# Sequence edits in a nanobody designed against an Rhs element protein

Target, an Rhs element protein from Enterobacteriaceae: MNEAKEKDLGTYKKSTLKTEKITRGLFSNDEITLIYFSEYSKRIVQEVFVFNVEDKKVKLKGYRYDSIN

Starting nanobody, numbered sequentially rather than by an antibody scheme: QVQLVESGGGLVQPGGSLRLSCAASGFTFSNAFMNWYRQVPGQGLEWVTSISPLGGTYYADSVKGRFTVSRDNPKSTVSLQMNSLKPEDTGVYYCMAVEVPPGVKNHWGQGTQVTVSS

Predicted complex (target, then binder):
């Protein structure tokens, strides 16, 4: 967890996976989007992780978080 | 203190079957991608299969139709059923976890030897 995120959210407590979405590519990598509701000491957020599933591995491609309201 | 412990490896004849298991602890298993890799003698690590947190499965072409990955989230285990085994499947099989929240971390097991030989 980077320092800017830790400063904004505090310490991690737990997450619940809410959504797994698969996007199939015709000319690009398949992507899997995982969306969690995550509790940190300062805030509850939606965390979105986007993974690339190609070249025979799972690699993180994108990440963001947003306050839940 | 993440631990991944593989089991179920051994010696088997061509055409035979084995079931590998990987027991996980020290992270929230139900949030993680789980993976099997193998190291074939004289080559680097080769991805074999992945299973997403909600059970989506992905297979290397060389094992499709012969191998089946599954997970049991309440028991924090992932399994690999290997059927119709061939000599080229020989190698050390590793369980690998991609722990997702709060960041992305990879964890590796110690490996279990699979030998397919006449």
């Amino acid at each position: 967890m980077n320092e800017a995120k830790e400063k904004d959210l505090g310490t991690y407590k737990k997450s619940t996976l809410k959504t797994e979405k698969i996007t199939r590519g015709l000319f690009s990598n398949d992507e899997i989007t995982l969306i969690y509701f995550s509790e940190y000491s300062k805030r509850i957020v939606q965390e979105v992780f986007v993974f690339n599933v190609e070249d025979k591995k799972v690699k993180l491609k994108g990440y963001r978080y947003d306050s839940i309201n | 203190q993440v631990q991944l412990v593989e089991s179920g490896g051994g010696l088997v004849q061509p055409g035979g079957s084995l079931r590998l298991s990987c027991a996980a602890s020290g992270f929230t298993f139900s949030n993680a991608f789980m993976n099997w890799y193998r190291q074939v003698p004289g080559q680097g690590l080769e991805w074999v299969t992945s299973i997403s947190p909600l059970g989506g499965t992905y297979y290397a072409d060389s094992v499709k139709g012969r191998f089946t990955v599954s997970r049991d989230n309440p028991k924090s285990t992932v399994s690999l059923q290997m059927n119709s085994l061939k000599p080229e499947d020989t190698g050390v099989y590793y369980c690998m976890a991609v722990e997702v929240p709060p960041g992305v971390k990879n964890h590796w097991g110690q490996g279990t030897q699979v030998t397919v030989s006449s």

All structures and binding effects described here were computed, not measured.

## 1. L54W + P102I

In the starting design, the first incumbent, Leu54 of CDR2 lay against target Leu17 and Glu20, and its backbone hydrogen-bonded to Glu20. Pro102 of CDR3 touched target Tyr12 and Tyr40 and made a backbone hydrogen bond to Lys5. In the L54W + P102I variant, predicted binding was far weaker than in the incumbent. The nanobody could not be placed reliably on the target, so the contacts offered no explanation, and neither edit could be blamed alone.

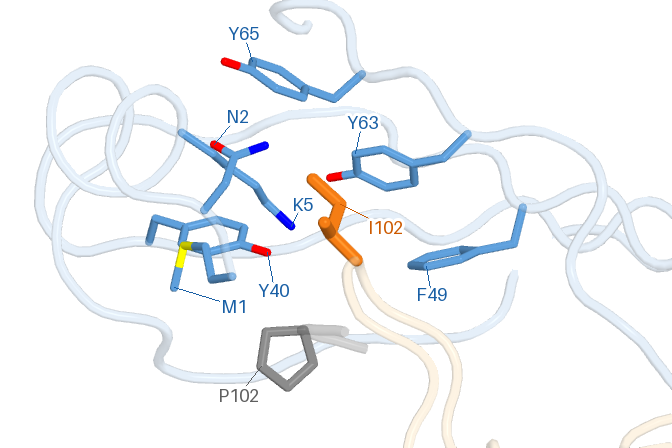
P102I, overlaid on the earlier design's pose near target Lys5, Tyr40 and Phe49, with the old side chain gray, the new one orange and target residues blue. Here and below, any dashes link polar atoms that lie close in one sampled model; the text goes by what most predictions agree on, which may be fewer bonds.

## 2. F33Y

Phe33 of CDR1 sat against a hydrophobic patch formed by target Ile32, Leu34, Phe51 and Val58. Owing to F33Y, the modelled complex weakened. Tyr33 retained only Ile32, and binder Tyr58 shifted from target Ile32 and Val53 to Ile22. The added hydroxyl probably brought unwelcome bulk and polarity to a nonpolar surface.

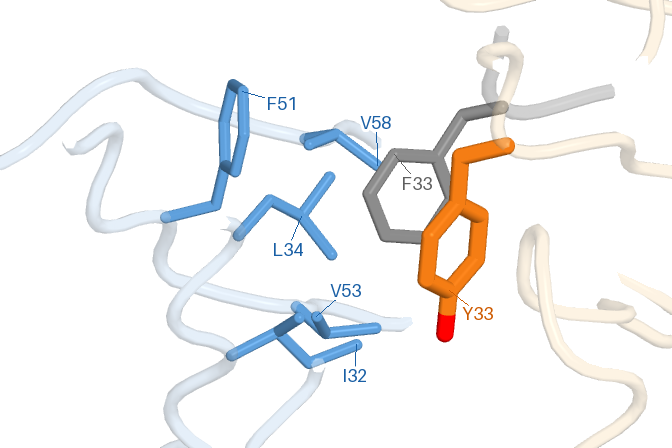
F33Y with target Ile32, Leu34, Phe51, Val53 and Val58.

## 3. N31F + P102V

Asn31 of CDR1 hydrogen-bonded to the backbone of target Ser15 and met Tyr36 through both packing and its own backbone hydrogen bond. Pro102 contacted target Lys5, Tyr12 and Tyr40. What N31F + P102V produced was weaker predicted binding. Phe31 exchanged the Ser15 bond for packing against Ser15 and Leu17. Val102 kept only Tyr12, and neighboring Pro101 lost target Tyr12 and Ser15. A disturbed CDR3 may have been responsible, but the edits were not separated.

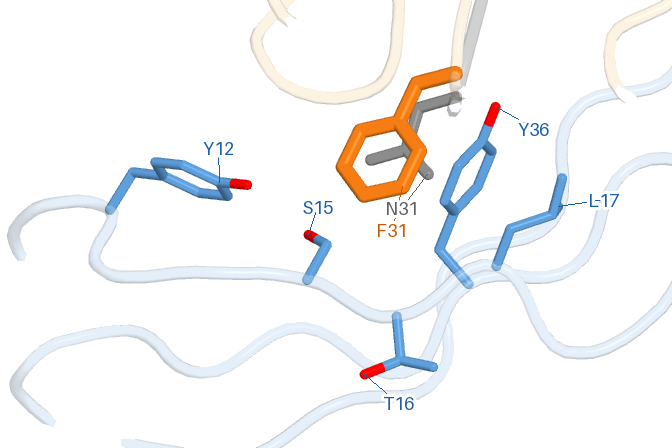
N31F with target Ser15, Thr16, Leu17 and Tyr36.

## 4. G56N + V98I

Gly56 of CDR2 only grazed target Glu20, as Val98 of CDR3 did target Phe51. G56N + V98I was predicted to be favorable for binding, and the variant became the incumbent. Asn56 hydrogen-bonded to Glu20 and rested against target Ile22, while Ile98 reached target Val58. Each edit plausibly filled a gap with suitable chemistry, an amide beside a carboxylate and extra hydrocarbon beside a valine, though their separate contributions were unknown.

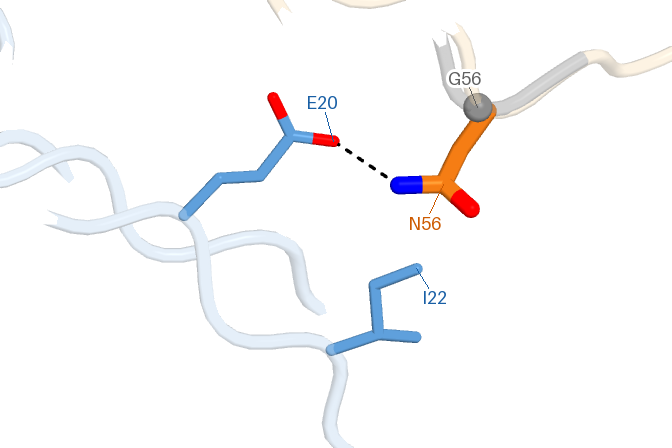
G56N with target Glu20 and Ile22.

## 5. N31L

Asn31 still touched target Tyr36 and hydrogen-bonded to both it and Ser15. Predicted affinity for the N31L variant stayed about the same, and the edit was not adopted. Leu31 lay along target Ser15, Leu17 and Tyr36 and preserved its backbone bond to Tyr36. The added nonpolar contact apparently offset the lost hydrogen bond to Ser15.

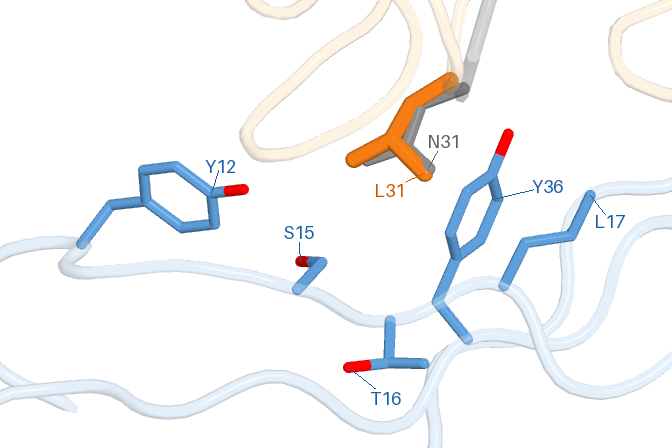
N31L with target Tyr12, Ser15, Leu17 and Tyr36.

## 6. L54I + Y58L + V100W

Leu54 contacted target Leu17 and Glu20, Tyr58 of CDR2 covered target Ile32 and Val53, and Val100 of CDR3 nestled among target Tyr36, Phe49 and Phe51. In this variant, the computed association was weaker than in the incumbent. Ile54 lost Leu17 and the backbone bond to Glu20, and Leu58 touched only target Asp30. Trp100 gained a hydrogen bond to Tyr36 but left Phe51. Hydrophobic contacts were lost at all three sites, which likely outweighed the new bond and some added framework contacts.

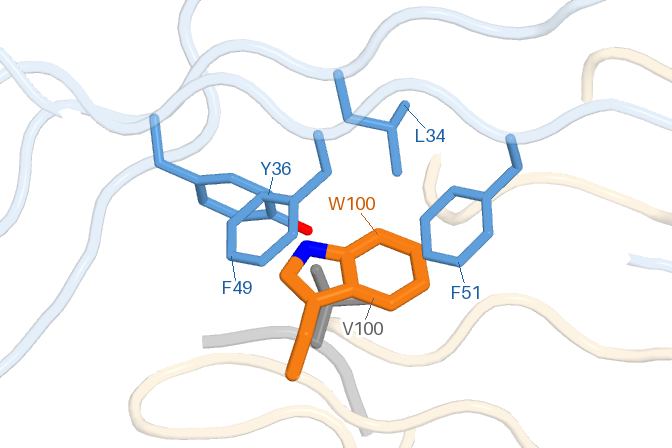
V100W with target Leu34, Tyr36, Phe49 and Phe51.

## 7. S50R + I98P + P102N

Ser50 of CDR2 made marginal contact with target Val58, against which Ile98 packed, and Pro102 engaged target Lys5, Tyr12 and Tyr40. Owing to these edits, the predicted complex weakened sharply. No dependable binding orientation emerged. A long, charged arginine beside a hydrophobic residue, or a proline distorting the base of CDR3, could have contributed, but no contacts were available to test either idea.

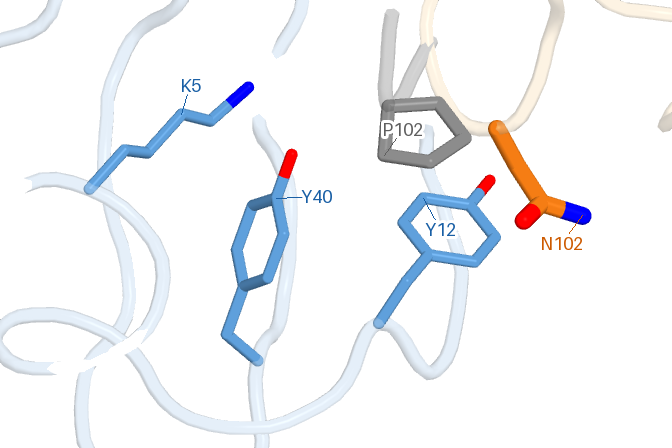
P102N with target Lys5, Tyr12 and Tyr40.

## 8. S30H

Ser30 of CDR1 lay at the edge of the interface, just brushing target Leu17. What S30H produced in the prediction was weaker binding. His30 found no consistent partner on the target, and Val104, in CDR3, lost target Phe51. The contacts did not clearly explain the decline.

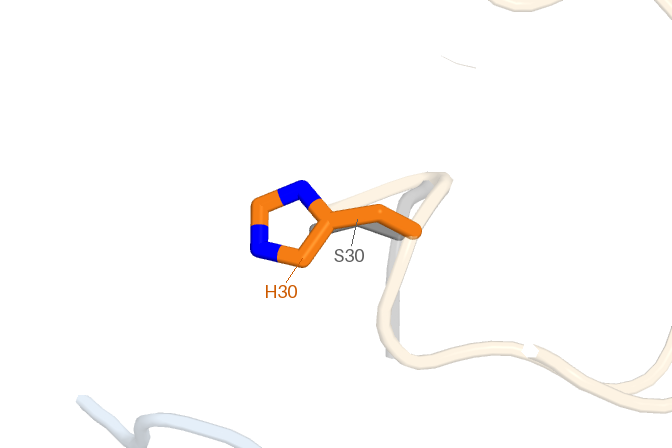
S30H, with no target residue near enough to be drawn.

## 9. V100I

Val100 occupied the aromatic cluster of target Tyr36, Phe49 and Phe51. V100I was computed to be roughly neutral for binding and was not retained. Ile100 touched the same rings. Binder Pro101 traded target Tyr12 for Phe49, and framework Asp61 formed a salt bridge with target Lys56. The cluster seemed to accommodate an extra methylene without rewarding it.

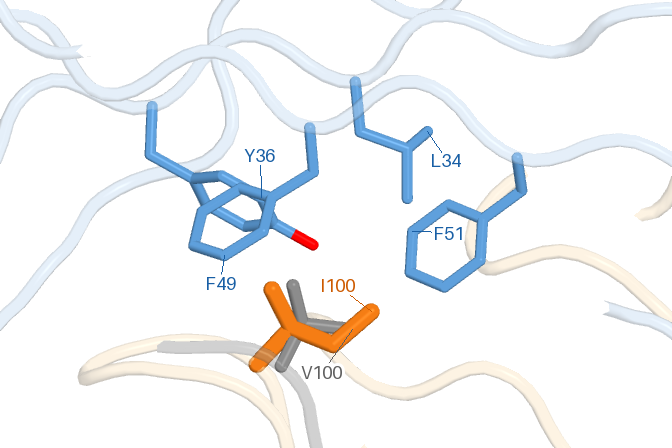
V100I with target Leu34, Tyr36, Phe49 and Phe51.

## 10. L54V + P102R

Leu54 spanned target Leu17 and Glu20, while Pro102 touched target Tyr12 and Tyr40 and hydrogen-bonded to Lys5. Predicted affinity for the L54V + P102R variant went down steeply. The shorter Val54 kept its Glu20 contacts but no longer reached Leu17. Arg102 retained only Tyr12, which binder Pro101 lost. Reduced packing at position 54 and a positive charge near target Lys5 were both possible causes.

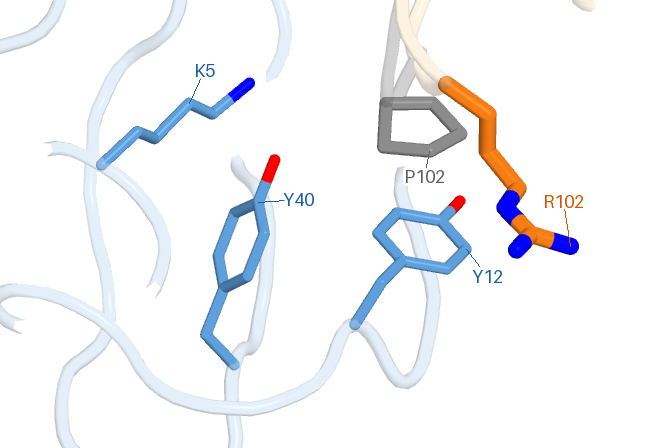
P102R with target Lys5, Tyr12 and Tyr40.

## 11. V104I

Val104 of CDR3 rested on target Phe49, Phe51 and Leu60. In the V104I variant, modelled binding was about as strong as in the incumbent, which remained in place. Ile104 had the same partners, suggesting that valine already supplied the useful hydrophobic contact there.

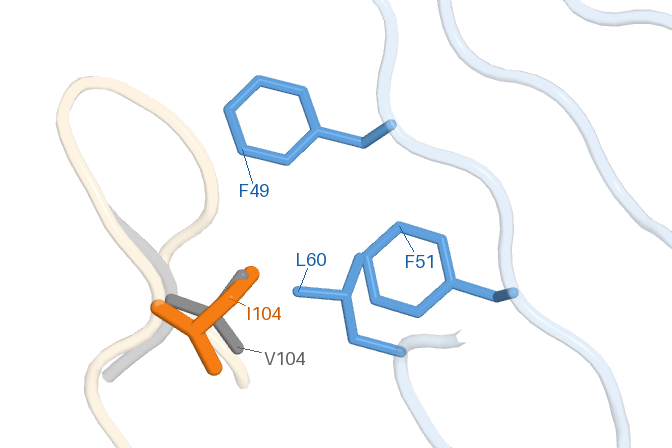
V104I with target Phe49, Phe51 and Leu60.

## 12. Y58F

Binder Tyr58 lay over target Ile32 and Val53. Owing to Y58F, the predicted complex strengthened, and the edit was carried forward. Phe58 kept both partners and added target Ile22, Arg24 and Asp30. Adjacent Thr57 gained a backbone hydrogen bond to Arg24, and binder Trp47 and Ile98 reached target Val53 and Phe51, respectively, although Phe33 lost target Leu34. Removing the hydroxyl probably let the ring settle more closely against the target.

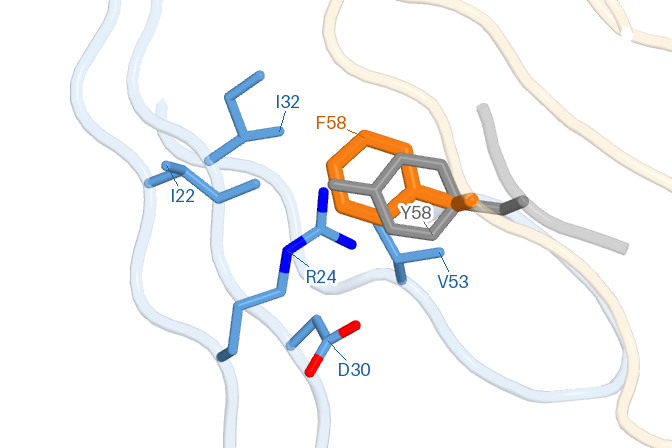
Y58F with target Ile22, Arg24, Asp30, Ile32 and Val53.

## 13. P101W

Pro101 of CDR3 fitted against target Tyr12, Ser15, Tyr36 and Phe49. What P101W produced was a weaker computed interaction. Trp101 touched only Tyr12. Binder Pro102 lost target Tyr12 and its bond to Lys5, and Val104 lost target Phe51. The indole was probably too large for the space proline had filled and displaced the loop, a cost that new contacts from framework Trp47 did not recover.

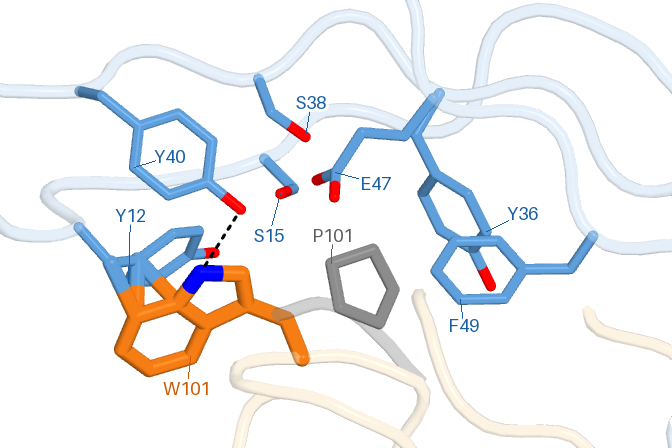
P101W with target Tyr12, Ser15, Tyr36 and Phe49.

## 14. F33L

Phe33 now contacted target Ile32, Phe51 and Val58. F33L was favorable for predicted binding and entered the incumbent. Leu33 itself touched only Phe51, and a few contacts lapsed elsewhere, but the framework gained others. Binder Tyr37 hydrogen-bonded to the backbone of target Val58, Glu46 met target Lys56, and Trp47 exchanged packing against Lys56 for a backbone-to-backbone hydrogen bond. A smaller nonpolar residue may have let the framework approach, consistent with the decline predicted for the larger tyrosine.

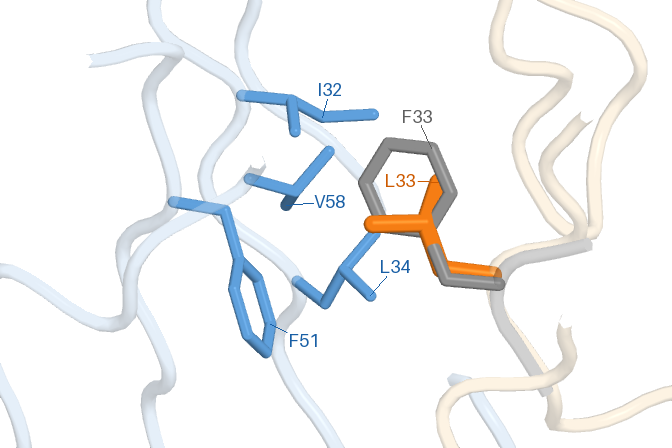
F33L with target Ile32, Leu34, Phe51 and Val58.

## 15. N31L + L54V + F58P

Asn31 hydrogen-bonded to target Ser15 and Tyr36, Leu54 engaged target Leu17 and Glu20, and Phe58 covered target Ile22, Arg24, Asp30 and Ile32. Predicted affinity for this variant went down. Leu31 lay along target Ser15 to Leu17 and Tyr36, but Val54 lost Leu17 and the Glu20 backbone bond. Pro58 made no lasting contact, and binder Thr57 lost its bond to Arg24. Since N31L alone had been neutral in step 5, the CDR2 edits were the likelier cause.

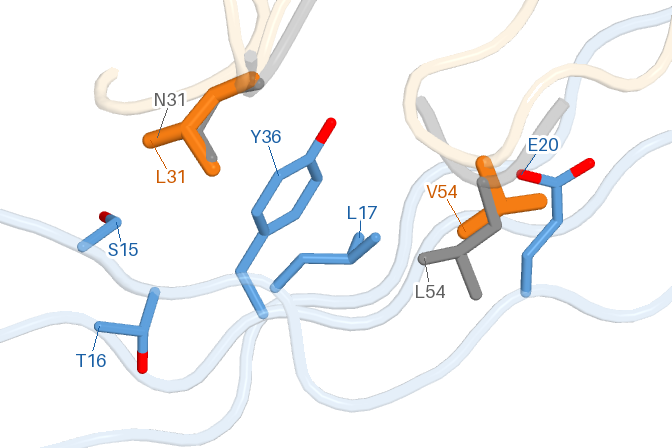
N31L and L54V with target Ser15, Thr16, Leu17, Glu20 and Tyr36.

## 16. S50G + I98Y + P101R

Ser50 skimmed target Val58, Ile98 touched target Phe51 and Val58, and Pro101 met target Ser15, Tyr36, Glu47 and Phe49. In this variant, the modelled attachment was weaker than in the incumbent. Gly50 had no stable partner, while Tyr98 kept both contacts and hydrogen-bonded to the Val58 backbone. Arg101 touched only target Tyr12, and binder Pro102 lost its bond to target Lys5. The resemblance to P101W suggested that position 101 was again at fault, although this step did not isolate it.

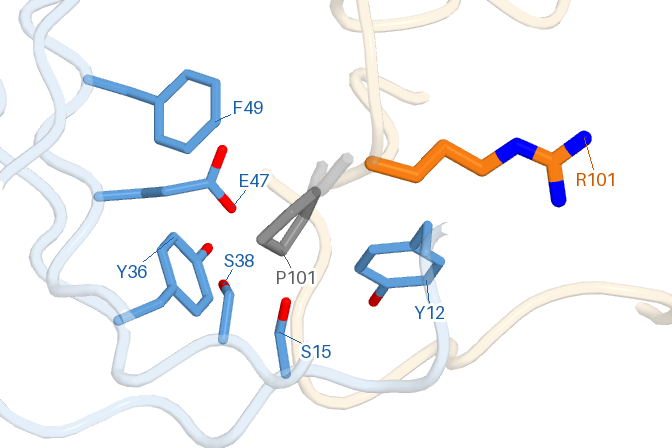
P101R with target Tyr12, Ser15, Tyr36, Glu47 and Phe49.

## 17. N31L + V100P + P102G

Asn31 hydrogen-bonded to target Ser15 and Tyr36, Val100 touched target Tyr36 and Phe49, and Pro102 contacted target Lys5, Tyr12 and Tyr40. Owing to these edits, the computed complex strengthened, and the variant became the incumbent. Leu31 spread across target Ser15, Thr16, Leu17 and Tyr36, and Pro100 added Phe51 to the rings valine had touched. Gly102 gave up proline's contacts for a backbone hydrogen bond to target Glu47. Binder Pro101 regained Tyr12 but lost Phe49, and Pro53 and Val104 lost target Leu17 and Leu60, respectively. Moving rigidity to position 100 and freeing position 102 may have improved the loop's fit, but no single edit could be credited.

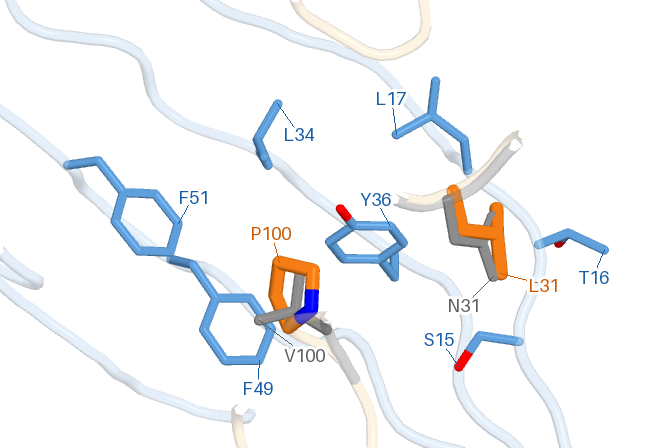
N31L and V100P with target Ser15, Leu17, Tyr36, Phe49 and Phe51.

## Final design and target preferences

The best design carried N31L + F33L + G56N + Y58F + V98I + V100P + P102G. It was predicted to bind far better than the starting nanobody, with a confidently modelled interface.

Final sequence: QVQLVESGGGLVQPGGSLRLSCAASGFTFSLALMNWYRQVPGQGLEWVTSISPLGNTFYADSVKGRFTVSRDNPKSTVSLQMNSLKPEDTGVYYCMAIEPPGGVKNHWGQGTQVTVSS

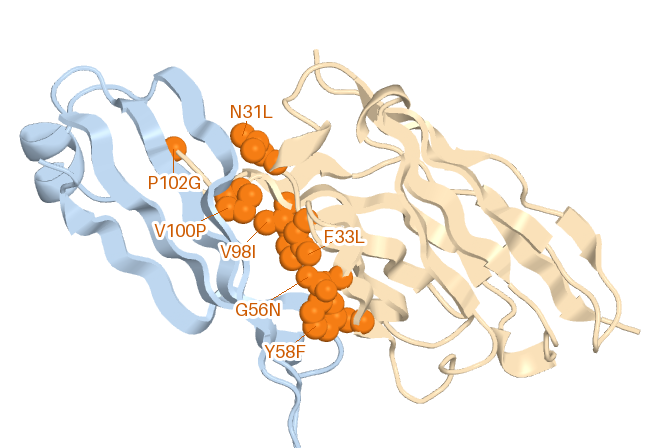
The final complex, with the target pale blue, the binder pale orange and side chains that differ from the start as orange spheres.

The predictions favored compact nonpolar side chains against the target's strands. Binder Leu33, Ile98, Pro100, Pro101 and Val104 together covered target Tyr36, Phe49, Phe51 and Val58, with glycine at 102 bonding through its backbone to target Glu47. At binder position 31, leucine and asparagine were comparable, and both kept a backbone bond to target Tyr36.

In CDR2, the favored arrangement had Leu54 reaching target Leu17, phenylalanine at 58 over target Ile22 and Ile32, and hydrogen bonds to target Glu20 from Ser52, Asn56 and the Leu54 backbone. Framework Tyr37, Glu46 and Trp47 held target Lys56 to Val58 through hydrogen bonds, packing and a Glu46–Lys56 salt bridge.

The predictions disfavored tyrosine at binder positions 33 and 58, histidine at 30 and tryptophan at 101. Replacing Leu54, removing the aromatic ring at 58, or placing anything other than proline or glycine at 102 always accompanied weaker predicted binding, but only in combination with other edits, so those cautions were less certain.